User: The target is a bacterial YhcG N-terminal domain-containing protein: MEIAHISQEYIQAVKDIKSAILKSRYAAAKQANKELLKLYYSVGGYVSAHSRDGYWGSNAIESIAKGLQQELPGLRGFSARNIKNMRMFYEQWSP

The starting nanobody, numbered sequentially along its chain, is: QVQLQESGGGLVQAGGSLRLSCAGSGRTSSIVLMAWFRQAPGKEREFVSSIIVESGDTVYRDSVKGRFTIARDNAANAVYLQMNSLKPEDTAVYYCAAARLENMETYWGQGTQVTVSS

The two are predicted to dock like this:
Amino acid sequence: MEIAHISQEYIQAVKDIKSAILKSRYAAAKQANKELLKLYYSVGGYVSAHSRDGYWGSNAIESIAKGLQQELPGLRGFSARNIKNMRMFYEQWSP
Amino acid sequence: QVQLQESGGGLVQAGGSLRLSCAGSGRTSSIVLMAWFRQAPGKEREFVSSIIVESGDTVYRDSVKGRFTIARDNAANAVYLQMNSLKPEDTAVYYCAAARLENMETYWGQGTQVTVSS
Repeated sequence: MEIAHISQEYIQAVKDIKSAILKSRYAAAKQANKELLKLYYSVGGYVSAHSRDGYWGSNAIESIAKGLQQELPGLRGFSARNIKNMRMFYEQWSP
Repeated sequence: QVQLQESGGGLVQAGGSLRLSCAGSGRTSSIVLMAWFRQAPGKEREFVSSIIVESGDTVYRDSVKGRFTIARDNAANAVYLQMNSLKPEDTAVYYCAAARLENMETYWGQGTQVTVSS
């Protein structure tokens, strides 16, 4: 047995609740992106300060990325390449 | 690939106003930050203002606060810079910039000249 239709009264309720759900999901995604941007900028600044003038060895960022994966299994977005991009972003966008 | 195109630059008297526009095209869905930078002859490029795409939060260089306003049109992936009370020291090539979250790369426009005469 299958529900074949929704009454006219419930159709509007479904539309209203769907709209609220999508609005909330969008707002949460926007906030998450804002926090990631802040984090990437901060990581970029930290890496910039420590890697300038050769204080860190040439493999430091690779080692950090590996260590982060070990400490936070399943971590996304913190490959050595992305950490280097975060450094460049900080250096370009900071005053 | 993101392509940025500035417009609205020109010559204006001190105390005057200009409105710069920047339109983005290409792979714009992951742009999280848009900004204006400027570069005067013989000087390094400097930050002017930025806006976080989805939240609308803005940041301004201290020397332009209260005179410049950055705003965004979500539908057009466009950013604007309203420049009021212009001073000769605002003379520069103004560059639009955008950053994508997924790779944290910055994309730059070609620039538009703003000249403020005293």

How does it sit?

Expert: All structures and outcomes here are computed predictions, with no experimental measurements behind them. The binder lies against target helices. Its Leu33, Ala35, Phe37, Ala97, Ala99 and Thr106 surround target Trp93, while Leu101 and Met104 in CDR3 meet target Tyr40. CDR2 reaches target Lys30, Asn33, Lys34 and Leu37.

User: Do the binder changes Glu54Gln, Ala99Val and Asn103Ser together weaken or strengthen the association?

Expert: They are predicted to weaken it. Originally, Glu54 hydrogen-bonds to target Lys30 and Asn33, Ala99 touches target Phe89 and Trp93, and Asn103's backbone bonds to target Asn85. The variant cannot be placed reliably, leaving the cause unclear.

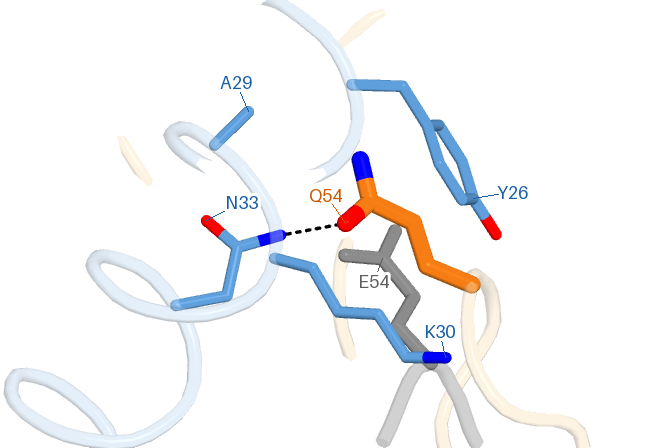
Glu54Gln appears beside target Lys30 and Asn33, with the old side chain gray, the new orange and target residues blue. Here and below, any dashes link polar atoms that lie close in one sampled model; the text goes by what most predictions agree on, which may be fewer bonds.

User: Is Leu33Phe with Asp57Thr an upgrade?

Expert: No, a predicted downgrade, with no dependable pose. Phenylalanine may crowd target Phe89 and Trp93, where Leu33 rests, and threonine cannot keep Asp57's salt bridge to target Lys34.

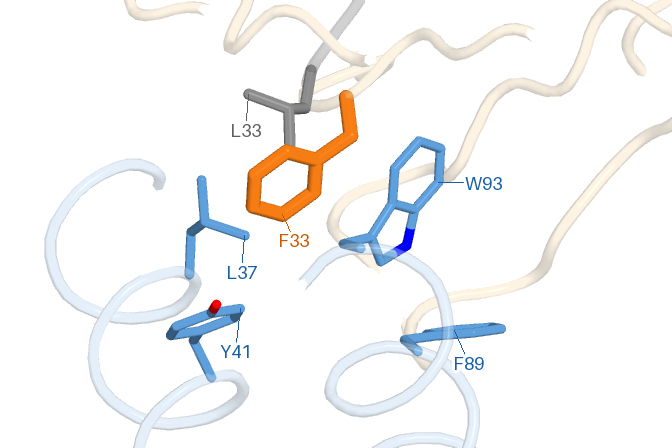
Leu33Phe is shown with target Phe89 and Trp93.

User: Does the Leu33Asp variant lose affinity?

Expert: No, it gains substantial predicted affinity and becomes the current lead. This CDR1 residue leaves target Phe89 but stays against Trp93. Binder Phe47 and Val59 now reach target Trp93 and Pro95 respectively, although Glu54's backbone bond disappears. A smaller side chain may let the binder settle closer.

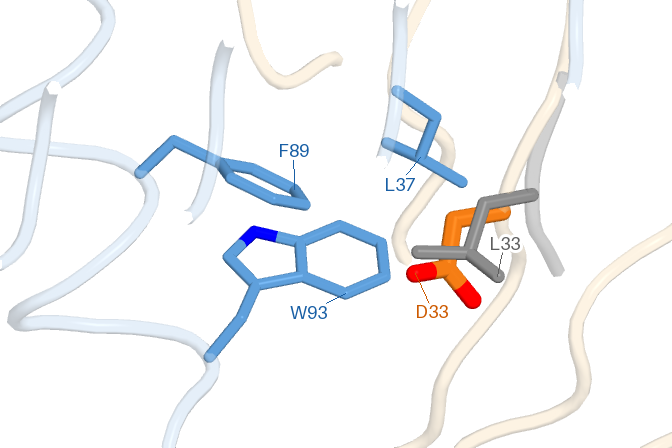
Leu33Asp is shown with target Leu37, Phe89 and Trp93.

User: Does Thr106Phe weaken binding?

Expert: Yes, predicted binding falls sharply. Thr106 in CDR3 both touches and hydrogen-bonds to target Trp93. The variant's placement is uncertain, but trading a small hydroxyl-bearing side chain for a ring plausibly disrupts that fit.

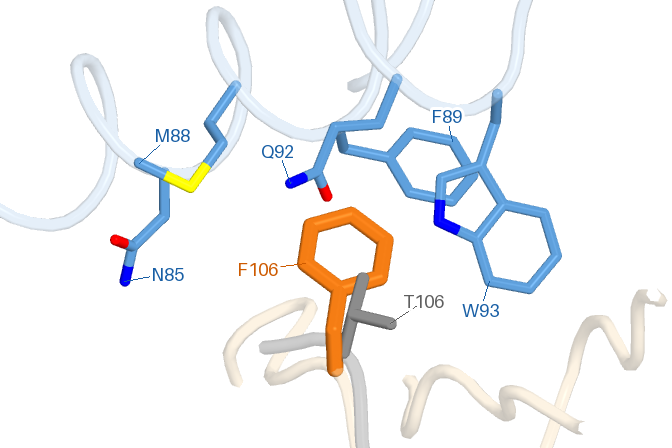
Thr106Phe is overlaid on the earlier pose near target Gln92 and Trp93.

User: Does Leu101Thr with Glu105His weaken or strengthen the association?

Expert: It greatly weakens the modelled association. Leu101 spans target Asn33, Leu36 and Tyr40, whereas threonine only grazes Tyr40. Binder position 105 also loses a faint contact with target Asn85. Lost hydrophobic coverage is a likely cause, though this trial isolates neither change.

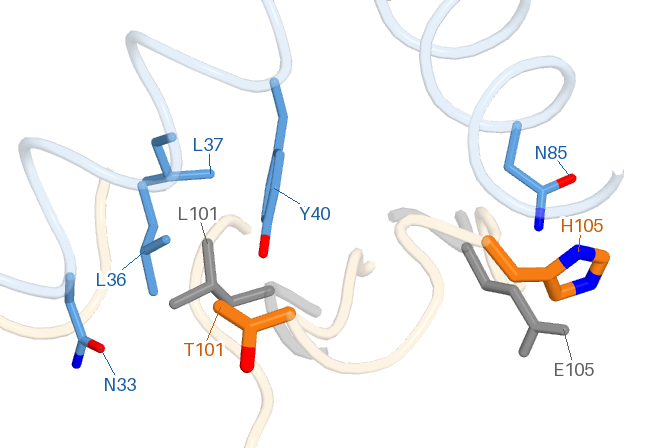
Leu101Thr and Glu105His appear with target Leu36, Tyr40 and Asn85.

User: Is combining Ala99Trp, Leu101Phe and Thr106Asp an upgrade?

Expert: No, a large predicted downgrade, without a reliable pose. Ala99 and Thr106 adjoin target Trp93, and Leu101 lies against target Leu36 and Tyr40. Two rings and a charge may be too much for these largely nonpolar surroundings.

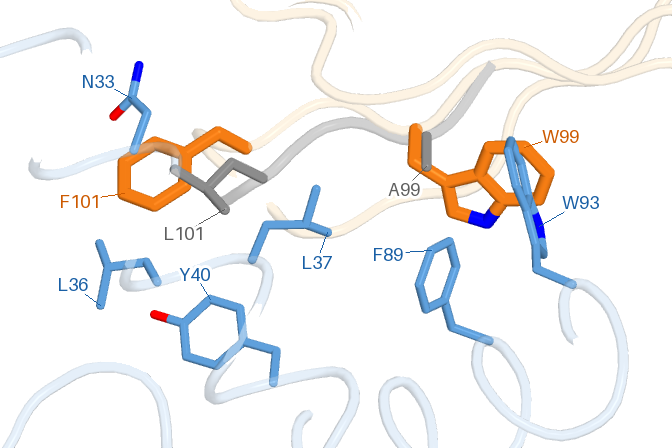
Ala99Trp and Leu101Phe are overlaid on the earlier pose near target Tyr40, Phe89 and Trp93.

User: Does the Met104Leu variant lose affinity?

Expert: Yes, predicted affinity is lost. Methionine reaches target Leu37, Tyr40, Asn85 and Phe89. Leucine keeps the aromatics and adds target Met86, but gives up the others. A flexible, unbranched chain may follow this surface better.

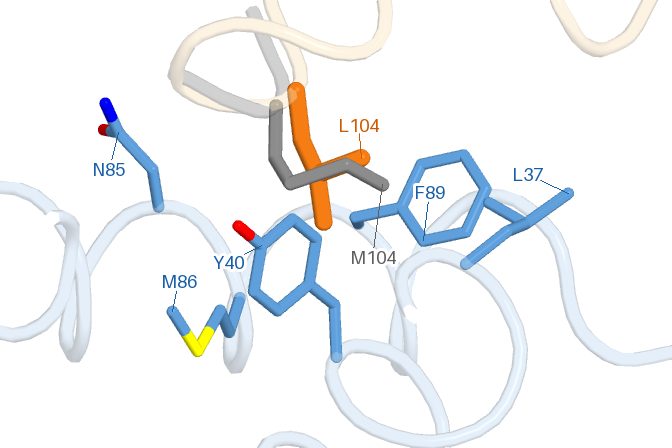
Met104Leu is shown among target Leu37, Tyr40, Asn85, Met86 and Phe89.

User: Does Ser55Asp with Ala99Val weaken binding?

Expert: No, it strengthens predicted binding, and both changes join the current lead. Ser55 has no steady partner, whereas aspartate forms a salt bridge with target Lys34. Valine offers more hydrophobic surface to alanine's partners, target Phe89 and Trp93. Binder Glu102 also gains a backbone bond to target Asn82. Either change could be responsible.

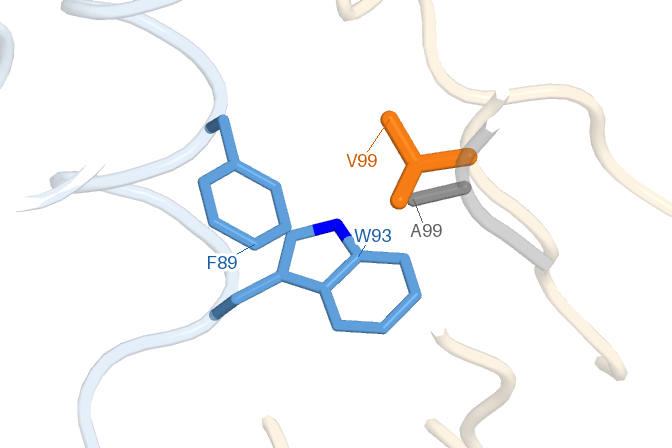
Ala99Val is shown with target Phe89 and Trp93.

User: Do Ser30Gly, Val32Ala and Asp33Ala weaken or strengthen the association?

Expert: They strengthen it in the prediction, and all enter the current lead. In CDR1, position 30 still has no steady contact, 32 stays on target Leu37, and 33 keeps target Trp93 while leaving Leu37, which binder Leu101 now reaches. Removing a charge beside an aromatic ring may help, but the credit cannot be divided.

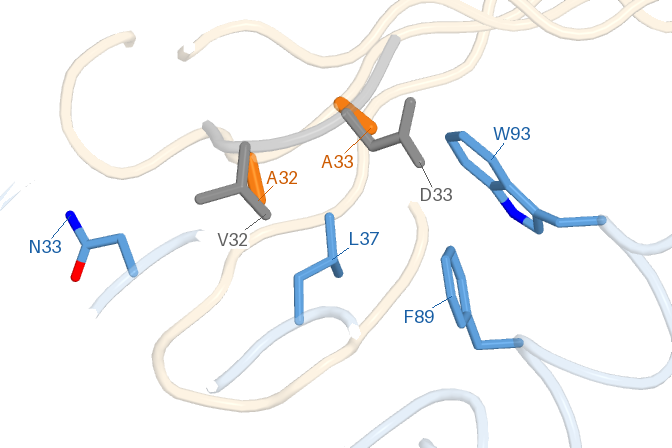
Asp33Ala and Val32Ala appear with target Leu37 and Trp93.

User: Is Leu101Ile an upgrade?

Expert: No, more of a predicted sidegrade, so leucine stays. Both isomers cover target Asn33, Leu36, Leu37 and Tyr40, although CDR2 contacts rearrange. Matching size and hydrophobicity seem sufficient here.

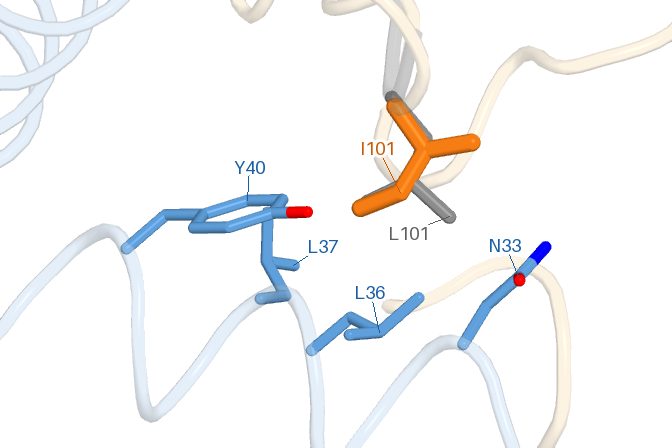
Leu101Ile is shown with target Asn33, Leu36, Leu37 and Tyr40.

User: Does the variant with Ile52Val, Leu101Ile and Asn103Leu lose affinity?

Expert: Yes, much predicted affinity is lost. The shorter Val52 only brushes target Leu37, while positions 101 and 103 keep their contacts. Hydrogen bonds to target Asn33 and Asn82 vanish elsewhere. Since Leu101Ile alone is tolerated, suspicion falls on the other changes or the combination.

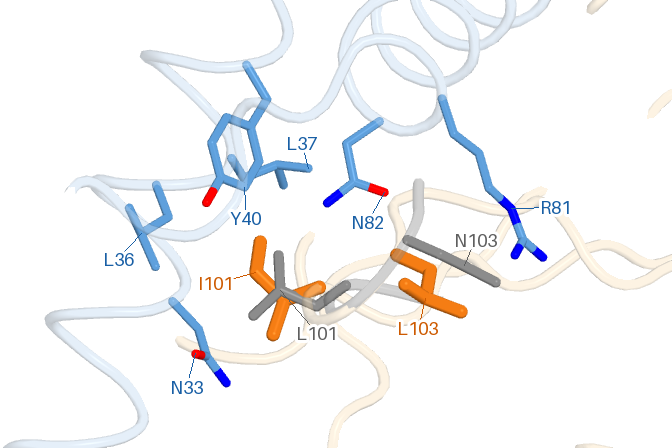
Leu101Ile and Asn103Leu appear with target Leu37, Tyr40 and Asn82.

User: Does Val99Leu with Asn103Thr weaken binding?

Expert: No, predicted binding looks unaffected, and the current lead stands. Leu99 still meets target Phe89 and Trp93, though binder Ala32 and Ile52 slip off target Leu37. Thr103 keeps the bond to target Asn85, presumably because it uses the binder's backbone.

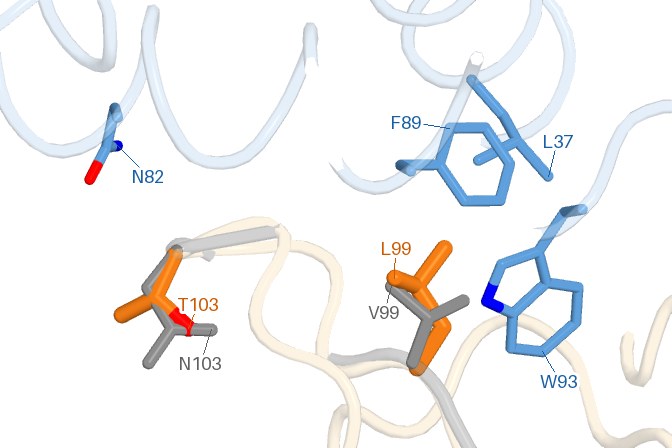
Val99Leu and Asn103Thr appear with target Asn82, Phe89 and Trp93.

User: Does Ala33Tyr with Glu54Trp weaken or strengthen the association?

Expert: It is predicted to weaken it severely. Tyrosine extends beyond target Trp93 to Leu37 and Phe89, but tryptophan loses Glu54's hydrogen bond to target Asn33 and contact with Lys34. Neighbouring CDR2 packing also loosens, suggesting that the added bulk displaces that loop.

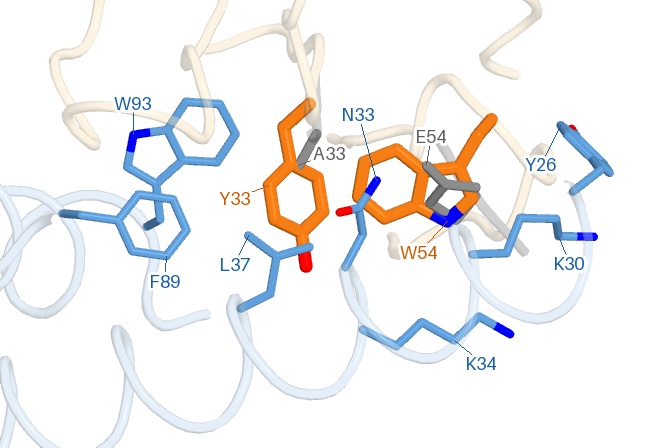
Glu54Trp and Ala33Tyr appear with target Lys30, Asn33, Leu37 and Trp93.

User: Is Arg100Asp with Leu101Val an upgrade?

Expert: No, a steep computed downgrade. Valine falls short of target Tyr40, and binder Glu54 and Glu102 lose their hydrogen bonds. Neither residue at binder position 100 makes steady contact, but reversing its charge could affect the loop indirectly.

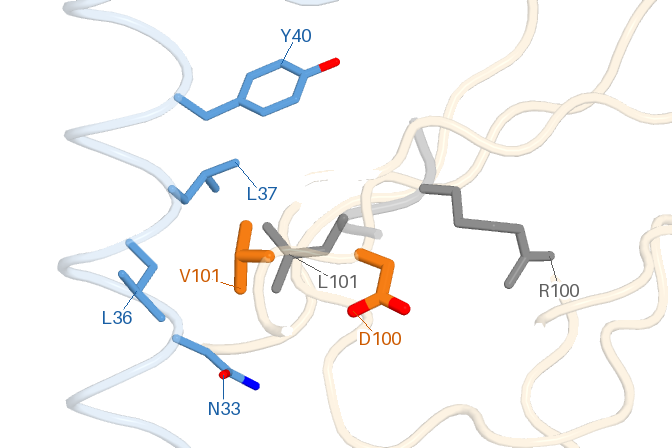
Leu101Val and Arg100Asp appear with target Leu36, Leu37 and Tyr40.

User: Does the Glu54Arg variant lose affinity?

Expert: Yes, predicted affinity drops. Glutamate lies against target Lys30 and Lys34 and hydrogen-bonds to target Asn33, while arginine merely touches that asparagine. A positive charge probably suits the flanking lysines poorly.

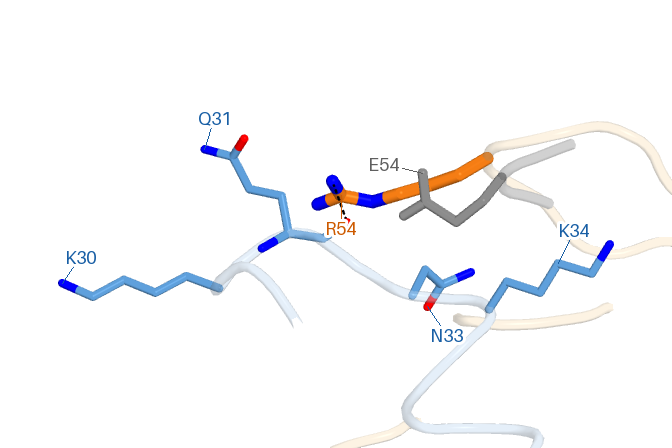
Glu54Arg is shown with target Lys30, Asn33 and Lys34.

User: Does Ala35Phe weaken binding?

Expert: Yes, predicted binding is far weaker. Ala35 in CDR1 sits directly against target Trp93. No trustworthy pose emerges for the variant, but a ring may occupy space the tryptophan needs.

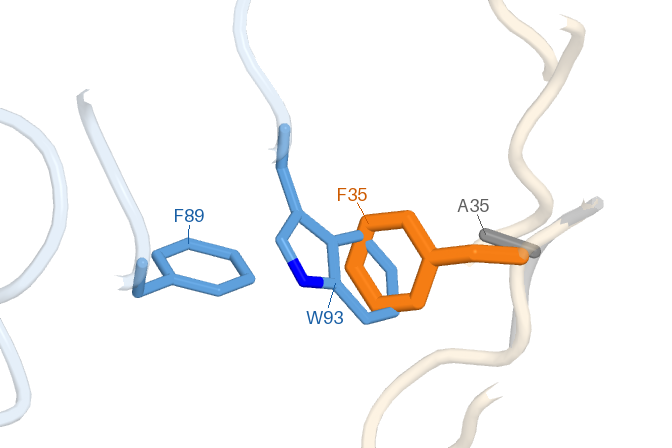
Ala35Phe is overlaid on the earlier pose near target Phe89 and Trp93.

User: Does Ala98Met with Met104Phe weaken or strengthen the association?

Expert: It greatly weakens the computed association. Binder position 98 still skims target Trp93, and Phe104 retains methionine's partners, including target Tyr40 and Phe89. The contacts do not explain this loss.

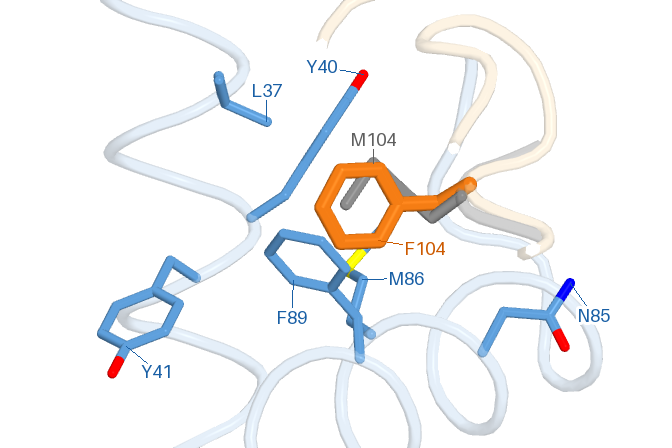
Met104Phe is shown with target Leu37, Tyr40, Met86 and Phe89.

User: Is Asp55Val an upgrade?

Expert: No, a sidegrade in the prediction, so aspartate stays. Valine gives up the salt bridge but rests against target Lys30 and Lys34. Binder Asp57 takes over the bridge to Lys34, which may compensate.

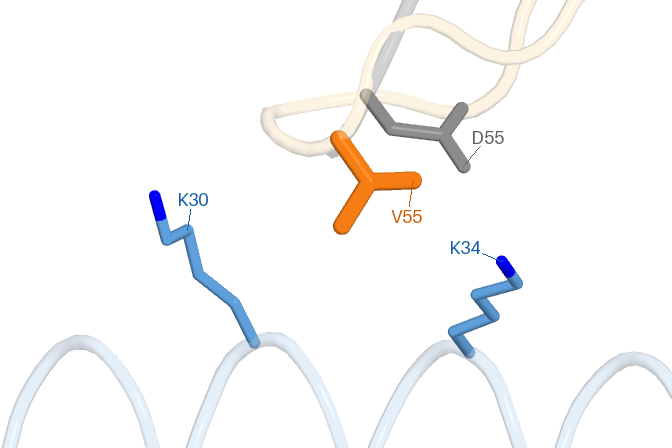
Asp55Val is shown with target Lys30 and Lys34.

User: Which design is best overall?

Expert: The current lead, carrying Ser30Gly, Val32Ala, Leu33Ala, Ser55Asp and Ala99Val. It is predicted to bind far better than the start, with a confidently modelled interface.

Its sequence is: QVQLQESGGGLVQAGGSLRLSCAGSGRTSGIAAMAWFRQAPGKEREFVSSIIVEDGDTVYRDSVKGRFTIARDNAANAVYLQMNSLKPEDTAVYYCAAVRLENMETYWGQGTQVTVSS

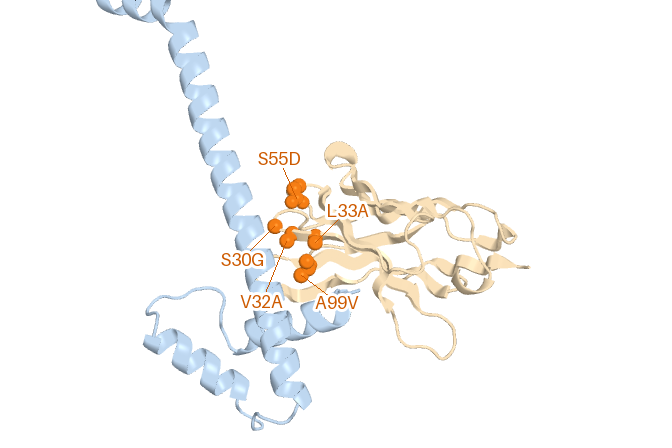
The final complex shows the target in pale blue and the binder in pale orange, with side chains that differ from the start as orange spheres.

User: What does this target want from a binder?

Expert: The predictions favor an uncrowded pocket for target Trp93, with small residues at binder positions 33 and 35, valine or leucine at 99, and hydrogen-bonding Thr106. Across target Leu37 and Tyr40, they favor leucine or isoleucine at binder 101 and flexible methionine at 104, with Ile52 alongside. Near target Lys30, Asn33 and Lys34, they favor binder Glu54 and a salt bridge from Asp55 or Asp57. The best model also anchors the CDR3 backbone to target Asn82 and Asn85.

On the binder, they argue against aromatic residues at 35 or 106 and arginine at 54. Rings at 33, 99 or 104 and shorter side chains at 52 or 101 also look risky, although that evidence comes only from combined changes.